Interviewer: The target is the Immunity MXAN-0049 protein domain-containing protein, from Gammaproteobacteria, and one tyrosine stands out where a 75-residue minibinder docks on it. These are the starting sequences.
Target: MMNYILTLEPKGFKELDLKPGSTYADNNCLRWNGDSKLNTWKSPELAWFKDEFNEDPDIDGDFLKFHGGATVLSTNAHRILQTLLKDSAEFLPVIVEGETRYLLNVTSVLDLMDKSKSTFKIYGNGQVGPCEHAYLNEPDIENTIFKVRGYLPRVFINEITKNQIENSGLTGVLIREYKNP
Starting binder: MTEEEYQKELVELAIENVNYLIDQMEKGKNSDEIEDYVKDVRRLLRQMDAEQKQIVKDVIIKRGNKELKKKVFGE

The predicted pose of the binder on its target:
């Protein structure tokens, strides 16, 4: 079984953040740890993120970066992916320039890491830090999209999801094969 | 979450991201990943007052990463 990492294309694509006037806590979007958010979700208004230190990107993509490693799906991407991903993710409505788009909240968090085969940061005082490269055990069930406990916020997809994204021509993502250490 | 709790969580999350960034830069990791996390720190900083921003900056200074200080604060 082949796992893939879903990452966002960093060059040329626009990014989103909360429109000024509200906080991440007000909108329950400070952290993305797999907790379900749909039942209490209010559709926050987002604005284009302006990076004062770099040129403003100009490409509106099907996957756009938001705070905390979360992504905002275009209406097209949502339409194409919703059935495939609905059991492992929530689609949280947001407002971008008066139109609805969807934050992808991955809620399938799997306990796949074999710590003994994984590498961790070790600090100068001997204290164990974050996982740097996780060895992932094979899951019992095939999963279309998931996160790994102890290895957040990375998003993993299976080959079916990879093919759906690539065959549909969705933009704004880089997909890389994941290799165990 | 209270306003006090929120402000504390913002700073803690930014420090987590900064320490991760420094760890990755020390290992020579991909610049695209670095840029991505730098932007996440900048998003968090937009929610902070000047005192809170200084706390985050001081973490970078203490770890001696001048490159990250420039990327995050323009200094």
């Amino acid at each position: 079984m082949m796992n893939y990492i879903l990452t966002l294309e960093p060059k040329g694509f626009k990014e989103l953040d909360l429109k000024p006037g509200s906080t991440y806590a007000d909108n329950n979007c400070l952290r993305w740890n797999g907790d379900s958010k749909l039942n209490t979700w209010k559709s926050p208004e987002l604005a284009w993120f302006k990076d004062e230190f770099n040129e403003d990107p100009d490409i509106d993509g099907d996957f756009l970066k938001f705070h905390g490693g979360a992504t905002v799906l275009s209406t097209n991407a949502h339409r194409i992916l919703q059935t495939l991903l609905k059991d492992s993710a929530e689609f949280l409505p947001v407002i971008v320039e008066g139109e609805t788009r969807y934050l992808l909240n991955v809620t399938s968090v799997l306990d796949l890491m074999d710590k003994s085969k994984s590498t961790f940061k070790i600090y100068g005082n001997g204290q164990v830090g974050p996982c740097e490269h996780a060895y992932l055990n094979e899951p019992d069930i095939e999963n279309t999209i998931f996160k790994v406990r102890g290895y957040l916020p990375r998003v993993f997809i299976n080959e079916i999801t990879k093919n759906q994204i690539e065959n549909s021509g969705l933009t704004g993502v880089l997909i890389r094969e994941y290799k165990n250490p | 979450m209270t306003e006090e709790e929120y402000q504390k969580e913002l700073v803690e999350l930014a420090i987590e991201n900064v320490n991760y960034l420094i760890d990755q830069m020390e290992k020579g990791k991909n610049s695209d990943e670095i840029e991505d996390y730098v932007k996440d720190v900048r998003r968090l900083l937009r929610q902070m007052d000047a005192e809170q921003k200084q706390i985050v900056k001081d973490v970078i200074i203490k770890r001696g990463n001048k490159e990250l200080k420039k990327k995050v604060f323009g200094e």
What surrounds that tyrosine?

Designer: It is Tyr24 of the target. In the starting model, the binder's Tyr6 (helix 1) and Leu44 and Gln47 (helix 2) all touch it. Charged neighbors frame it. Target Arg31 pairs with binder Glu9 and Glu16, target Lys65 pairs with binder Asp36 and Asp40, and target Glu15 pairs with binder Lys39 and Arg43.

Interviewer: How firm is this picture?

Designer: Structures and outcomes alike are computed, not measured: a model's score for the interface settles each comparison, and no assay stands behind it. I call the best design so far the reference, and each variant is compared with it.

Interviewer: Start with four mutations together, L10Y/E16M/K27N/L44K. True or false: this variant would boost the binder's affinity for the target.

Designer: False; predicted affinity goes down, by a large margin, and the reference stays. On helix 1, Tyr10 gains contacts with target Tyr24, Ala25 and Leu30, but Met16 loses Glu16's salt bridge to Arg31, and Asn27 keeps only a hydrogen bond to Glu132 where Lys27 had a salt bridge. On helix 2, Lys44 holds His67 but leaves Tyr24. Lost charge pairing probably contributes, though the four can't be separated.

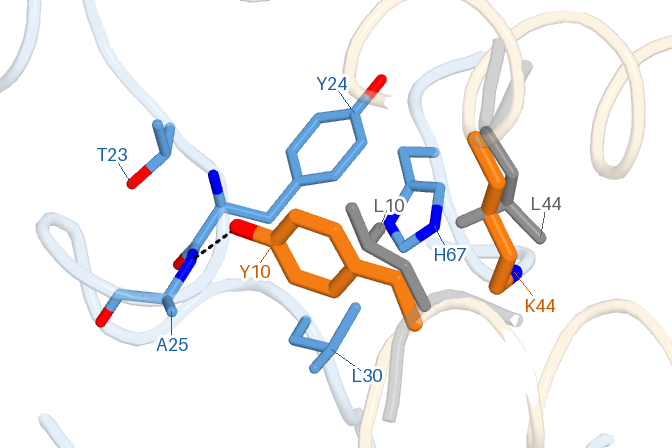
Close-up of L10Y and L44K, with the old side chains gray, the new ones orange and target residues Thr23, Tyr24, Ala25, Leu30 and His67 blue. Dashes in these pictures mark polar contacts in a single prediction; some don't hold up in repeat predictions, and the text doesn't count them.

Interviewer: Next, R46K alone, on helix 2. Assuming the variant were built, would it beat the reference at binding the target?

Designer: Probably not; the prediction has them about even, so the reference stays. Arg46 rests against target Phe49 and hydrogen-bonds to the backbone of Lys50. Lys46 keeps the first contact and loses the second. Both side chains are long and positively charged, which may be why so little changes.

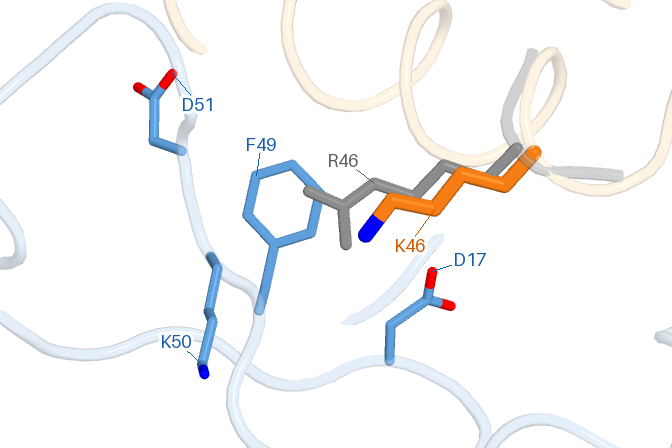
Close-up of R46K beside target residues Asp17, Phe49, Lys50 and Asp51.

Interviewer: Now L13A/D36L/R43Y/L44G. Would you expect this variant to help the binder engage the target?

Designer: No, it is predicted to hinder engagement badly, and the reference is unchanged. Ala13 on helix 1 no longer reaches target Leu30. On helix 2, Leu36 still touches Lys65 but cannot pair with its charge, and Gly44 abandons Tyr24 and His67. Tyr43 does fit in, touching Phe66 and hydrogen-bonding to Glu15, yet it gives up Arg43's salt bridge there. The likely cost is lost charge pairing and lost nonpolar contact, with no way to apportion it.

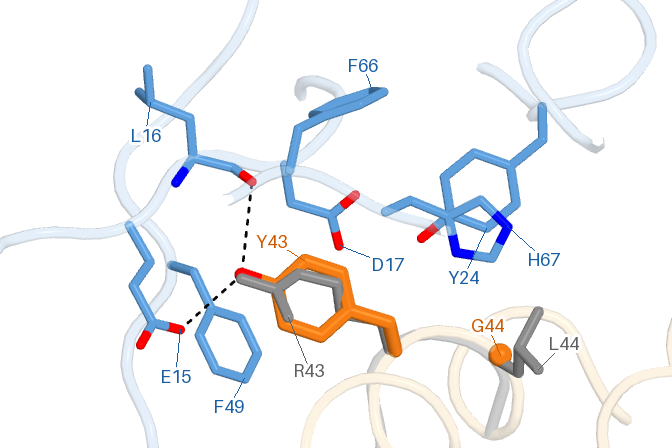
Close-up of R43Y and L44G with target residues Glu15, Leu16, Asp17, Tyr24, Phe49, Phe66 and His67.

Interviewer: Take E16R/Y20F/R42G/R43N. Does this variant leave the binding affinity of the binder intact?

Designer: No, predicted affinity drops sharply, and the reference stands. The model can't place this variant reliably, so there are no new contacts to read. In the reference, Glu16 pairs with target Arg31, Tyr20 hydrogen-bonds to Arg154, Arg42 pairs with Asp51, and Arg43 pairs with Glu15. One plausible factor is that Arg16 would set a positive charge where Arg31 has a negative partner, but any of the four could matter.

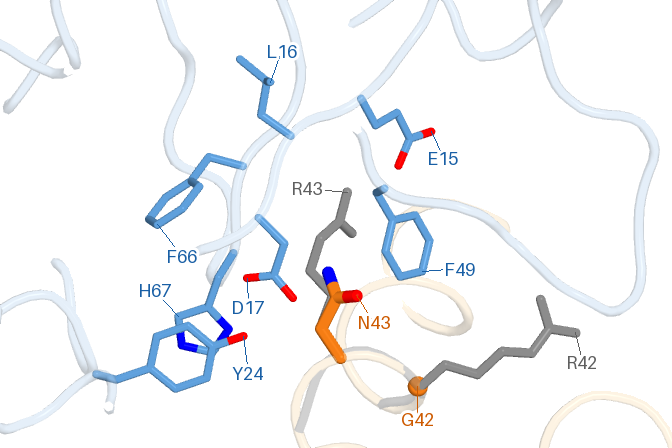
Close-up of R43N and R42G, laid onto the earlier design's pose, near target residues Glu15, Leu16, Asp17, Tyr24, Phe49, Phe66 and His67.

Interviewer: And L10F/L13E/R43L/Q47T? Would it be possible for you to tell me how binding shifts, if at all, with this variant?

Designer: It shifts downward, and far, in the prediction; the reference is kept. Again the docking is too uncertain to yield contacts. What is at stake is Leu10's light contact with target Tyr24 and Leu30, Leu13's contact with Leu30, Arg43's salt bridge to Glu15, and Gln47's contact with Tyr24. Glu13 puts a charge against a nonpolar leucine, and Leu43 removes one that has a partner. Either could hurt, but neither is tested alone.

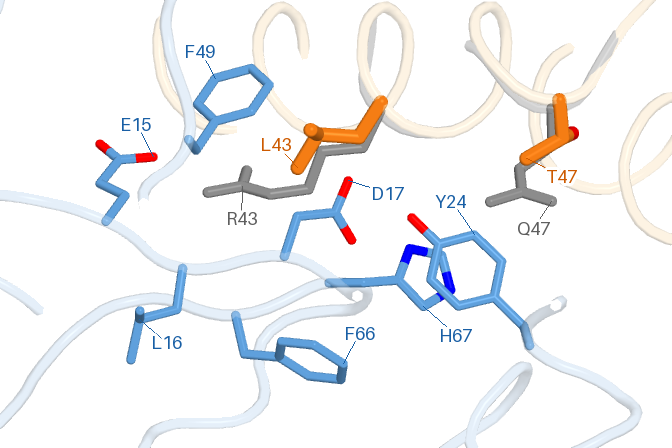
Close-up of R43L and Q47T, laid onto the earlier design's pose, near target residues Glu15, Leu16, Asp17, Tyr24, Phe49, Phe66 and His67.

Interviewer: Consider D23N/R42Y/R43D/Q47R. True or false: this variant would boost the binder's affinity for the target.

Designer: False; predicted affinity goes down, once more by a lot, and the reference remains. This pose is unreliable too. Asp23, late in helix 1, touches target Lys121 and hydrogen-bonds to Tyr123; the other three sites are on helix 2. Asp43 would bring a negative charge to a spot where Arg43 meets Glu15 and Asp17, so repulsion is a reasonable suspicion. The other three mutations cloud it.

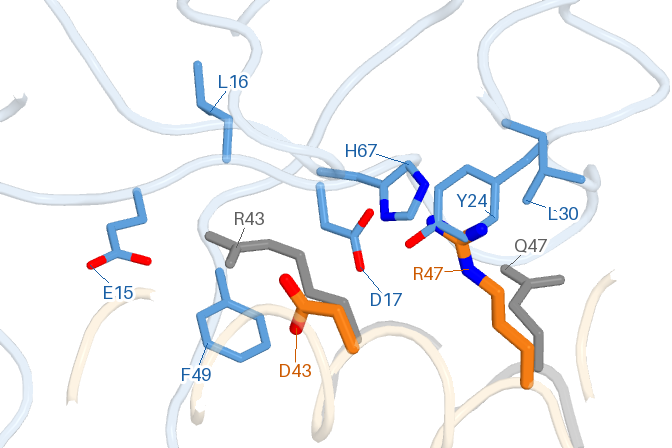
Close-up of R43D and Q47R, laid onto the earlier design's pose, near target residues Glu15, Leu16, Asp17, Tyr24, Leu30, Phe49 and His67.

Interviewer: A single mutation now, Y20K on helix 1. Assuming the variant were built, would it beat the reference at binding the target?

Designer: Probably not; they are predicted to be about even, and the reference stays. Tyr20 has one contact, a hydrogen bond to target Arg154, and Lys20 has none that lasts. That lone bond seems to be worth little here.

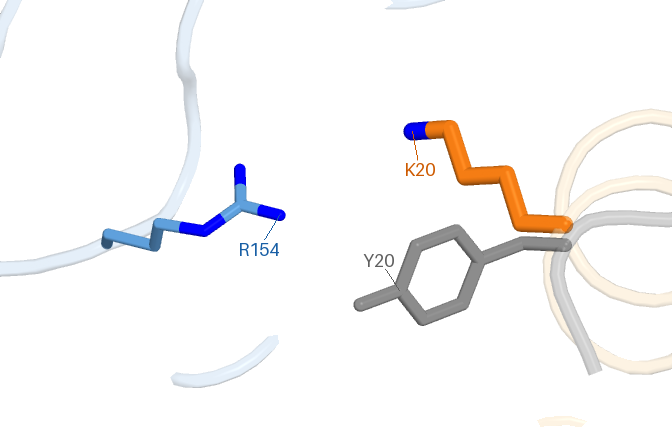
Close-up of Y20K beside target residue Arg154.

Interviewer: D40S, on helix 2, is also a single mutation. Would you expect it to help this binder engage the target?

Designer: Yes, it is predicted to help, and plainly. The variant becomes the new reference, with Ser40 carried forward. That is surprising at first, because Asp40 has a salt bridge to target Lys65 and Ser40 touches nothing. Nearby, though, Arg43 moves away from Lys65, whose charge it shares, gains a salt bridge with Asp17 and touches Phe66. That better-matched arginine may outweigh the lost pair.

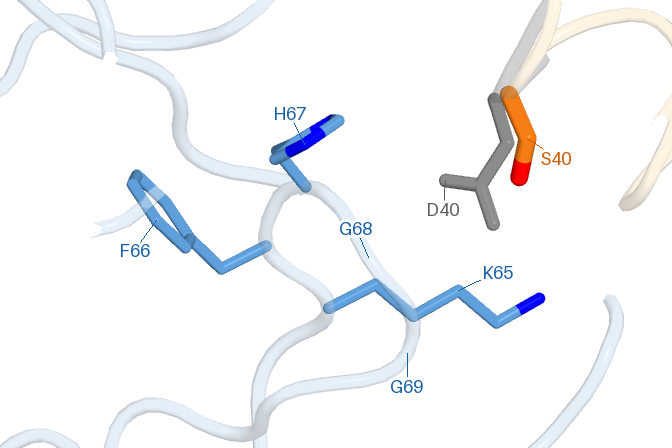
Close-up of D40S with target residues Lys65, Phe66, His67, Gly68 and Gly69.

Interviewer: On that new reference, take Y6K/Q7R/L13V/R42K. Does this variant leave the binding affinity of the binder intact?

Designer: No, predicted affinity plainly increases, so all four mutations join Ser40 in the reference. Tyr6, on helix 1, touches target Thr23, Tyr24, Ala25 and Leu30. Lys6 keeps only Ala25 but gains a salt bridge with Asp26, while Gln47 now hydrogen-bonds to the backbone of Tyr24. Val13 and Lys42 keep their predecessors' contacts, and residue 7 has none before or after. The new charge pair at Asp26 is the likeliest help, but the four come as a set.

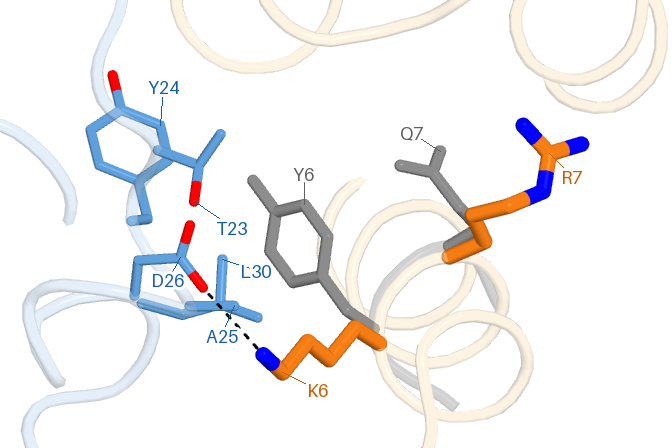
Close-up of Y6K and Q7R with target residues Thr23, Tyr24, Ala25, Asp26 and Leu30.

Interviewer: Then R7Q/I34S/V38I/K39G. Would it be possible for you to tell me how binding shifts, if at all, with this variant?

Designer: It shifts downward in the prediction, clearly though not drastically, and the reference holds. Residues 7, 34 and 38 have no steady contact with the target in either version. Lys39, on helix 2, pairs with target Glu15 and touches Phe49 and Asp51, whereas Gly39 has only a faint contact with Phe49. Losing that charged side chain is the obvious suspect, but it isn't isolated.

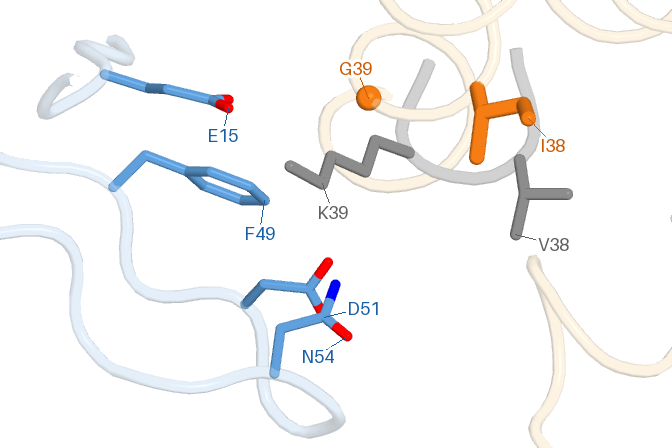
Close-up of K39G and V38I with target residues Glu15, Phe49, Asp51 and Asn54.

Interviewer: E9Y, alone, on helix 1. True or false: it would boost the binder's affinity for the target.

Designer: False; predicted affinity goes down, plainly, and the reference stays. Glu9 touches target Leu30 and makes a salt bridge with Arg31. Tyr9 contacts both residues and hydrogen-bonds to Arg31, but it carries no negative charge. With nothing else mutated, the loss belongs to this position, and the missing charge is the probable reason.

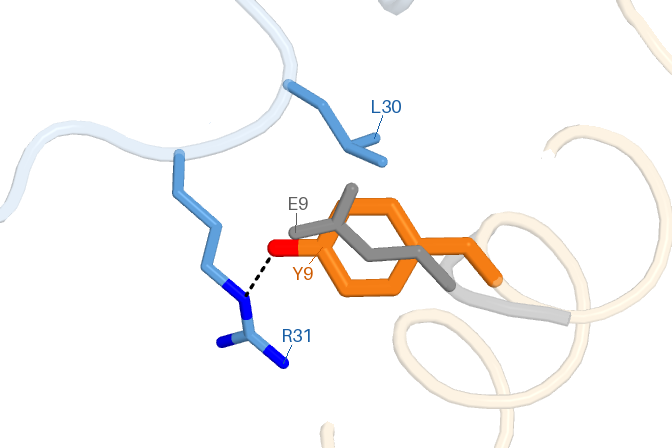
Close-up of E9Y beside target residues Leu30 and Arg31.

Interviewer: What about E12L/D32I/D36L/L44A? Assuming the variant were built, would it beat the reference at binding the target?

Designer: Probably not; it is predicted to fall far short, leaving the reference in place. Leu12 skims target Arg31 much as Glu12 does, and Ile32 still touches Pro10. Leu36 loses the salt bridge to Lys65, and Ala44 has only a thin contact with Tyr24 and His67. Those last two losses are the likelier causes, but the set can't be split.

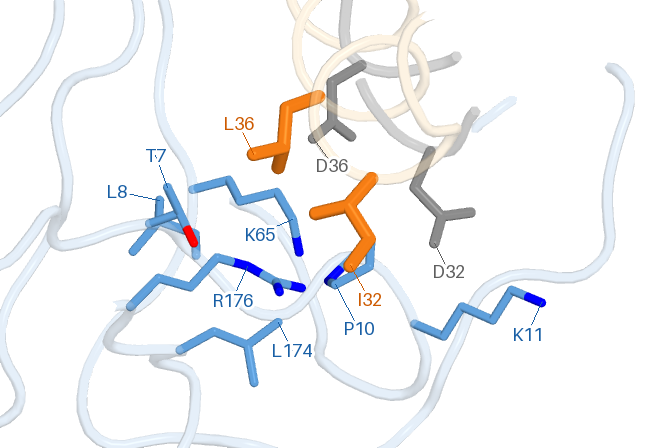
Close-up of D32I and D36L with target residues Thr7, Leu8, Pro10, Lys11, Lys65, Leu174 and Arg176.

Interviewer: R46K comes back, now on the improved reference. Would you expect it to help this binder engage the target?

Designer: No, engagement is predicted to be about the same, and the reference is unchanged. Lys46 loses both target Phe49 and the backbone of Lys50 this time. Nearby, Lys39 picks up a salt bridge with Asp51 as Lys42 lets go of it. That exchange may balance the account.

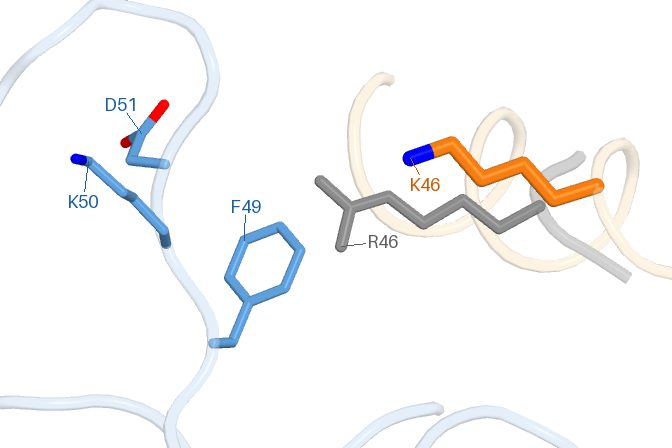
Close-up of R46K beside target residues Phe49, Lys50 and Asp51.

Interviewer: N65A lies in a loop. Does it leave the binding affinity of the binder intact?

Designer: Yes, predicted affinity is essentially intact, and the reference stays. Neither Asn65 nor Ala65 touches the target, which fits the result.

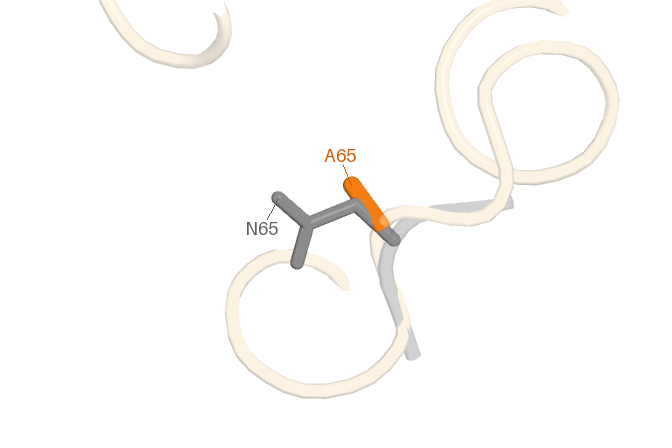
Close-up of N65A, with no target residue near enough to be drawn.

Interviewer: Last, Q47S on helix 2. Would it be possible for you to tell me how binding shifts, if at all, with this variant?

Designer: It doesn't shift noticeably in the prediction, so the reference stands. Gln47 hydrogen-bonds to the backbone of target Ser22 and Tyr24; the shorter Ser47 only touches Thr23. Arg43 gains contact with Tyr24 but loses its salt bridge to Asp17. The contacts alone don't say why this comes out level.

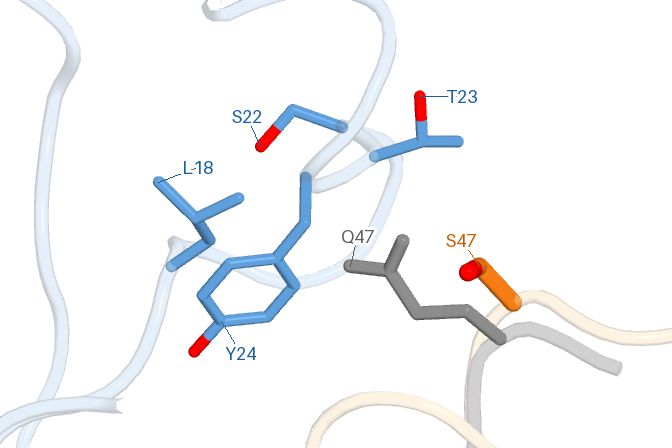
Close-up of Q47S with target residues Leu18, Ser22, Thr23 and Tyr24.

Interviewer: So which design finishes on top?

Designer: The one carrying Y6K/Q7R/L13V/D40S/R42K, predicted to be far better than the start.
Final binder: MTEEEKRKELVEVAIENVNYLIDQMEKGKNSDEIEDYVKSVKRLLRQMDAEQKQIVKDVIIKRGNKELKKKVFGE

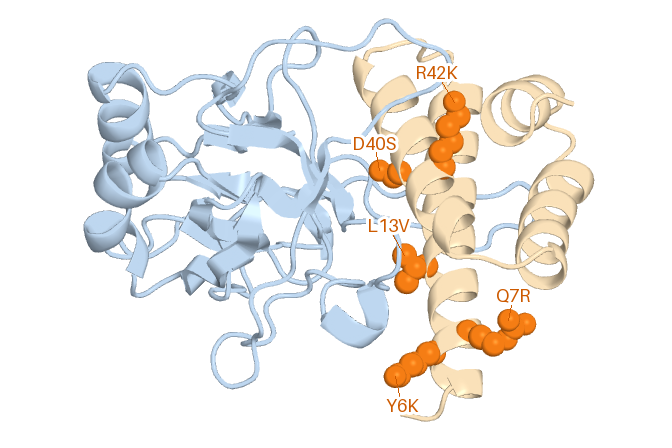
The whole final complex, target pale blue and binder pale orange, with the side chains that differ from the start as orange spheres.

Interviewer: What does this target want from a binder?

Designer: The predictions favor matched charges around a small nonpolar center. The clearest case is position 9, where a negative side chain suits target Arg31 and even a well-placed tyrosine does worse. Position 16 faces the same arginine, and both variants without its glutamate do badly, though always in company.

On helix 2, keep a positive residue at 43 for Glu15 and Asp17. Tyrosine, asparagine, leucine and aspartate there all appear in variants that fall far behind, never alone. Positive residues also look right at 39 and 42, and a negative one at 36 for Lys65. At 40, serine does better than aspartate, so not every salt bridge is worth keeping. Lysine at 6, facing Asp26, belongs to a successful set.

For the center, leucine at 44 suits Tyr24 and His67, and leucine or valine at 13 suits Leu30; replacements that shrink or charge these positions appear only in losing sets.

There is freedom too. Position 46 accepts arginine or lysine, 47 accepts serine, and 20 and 65 tolerate the single changes tried. What to avoid is removing a charge that has a partner, placing like charges together, or hollowing out the contact with Tyr24.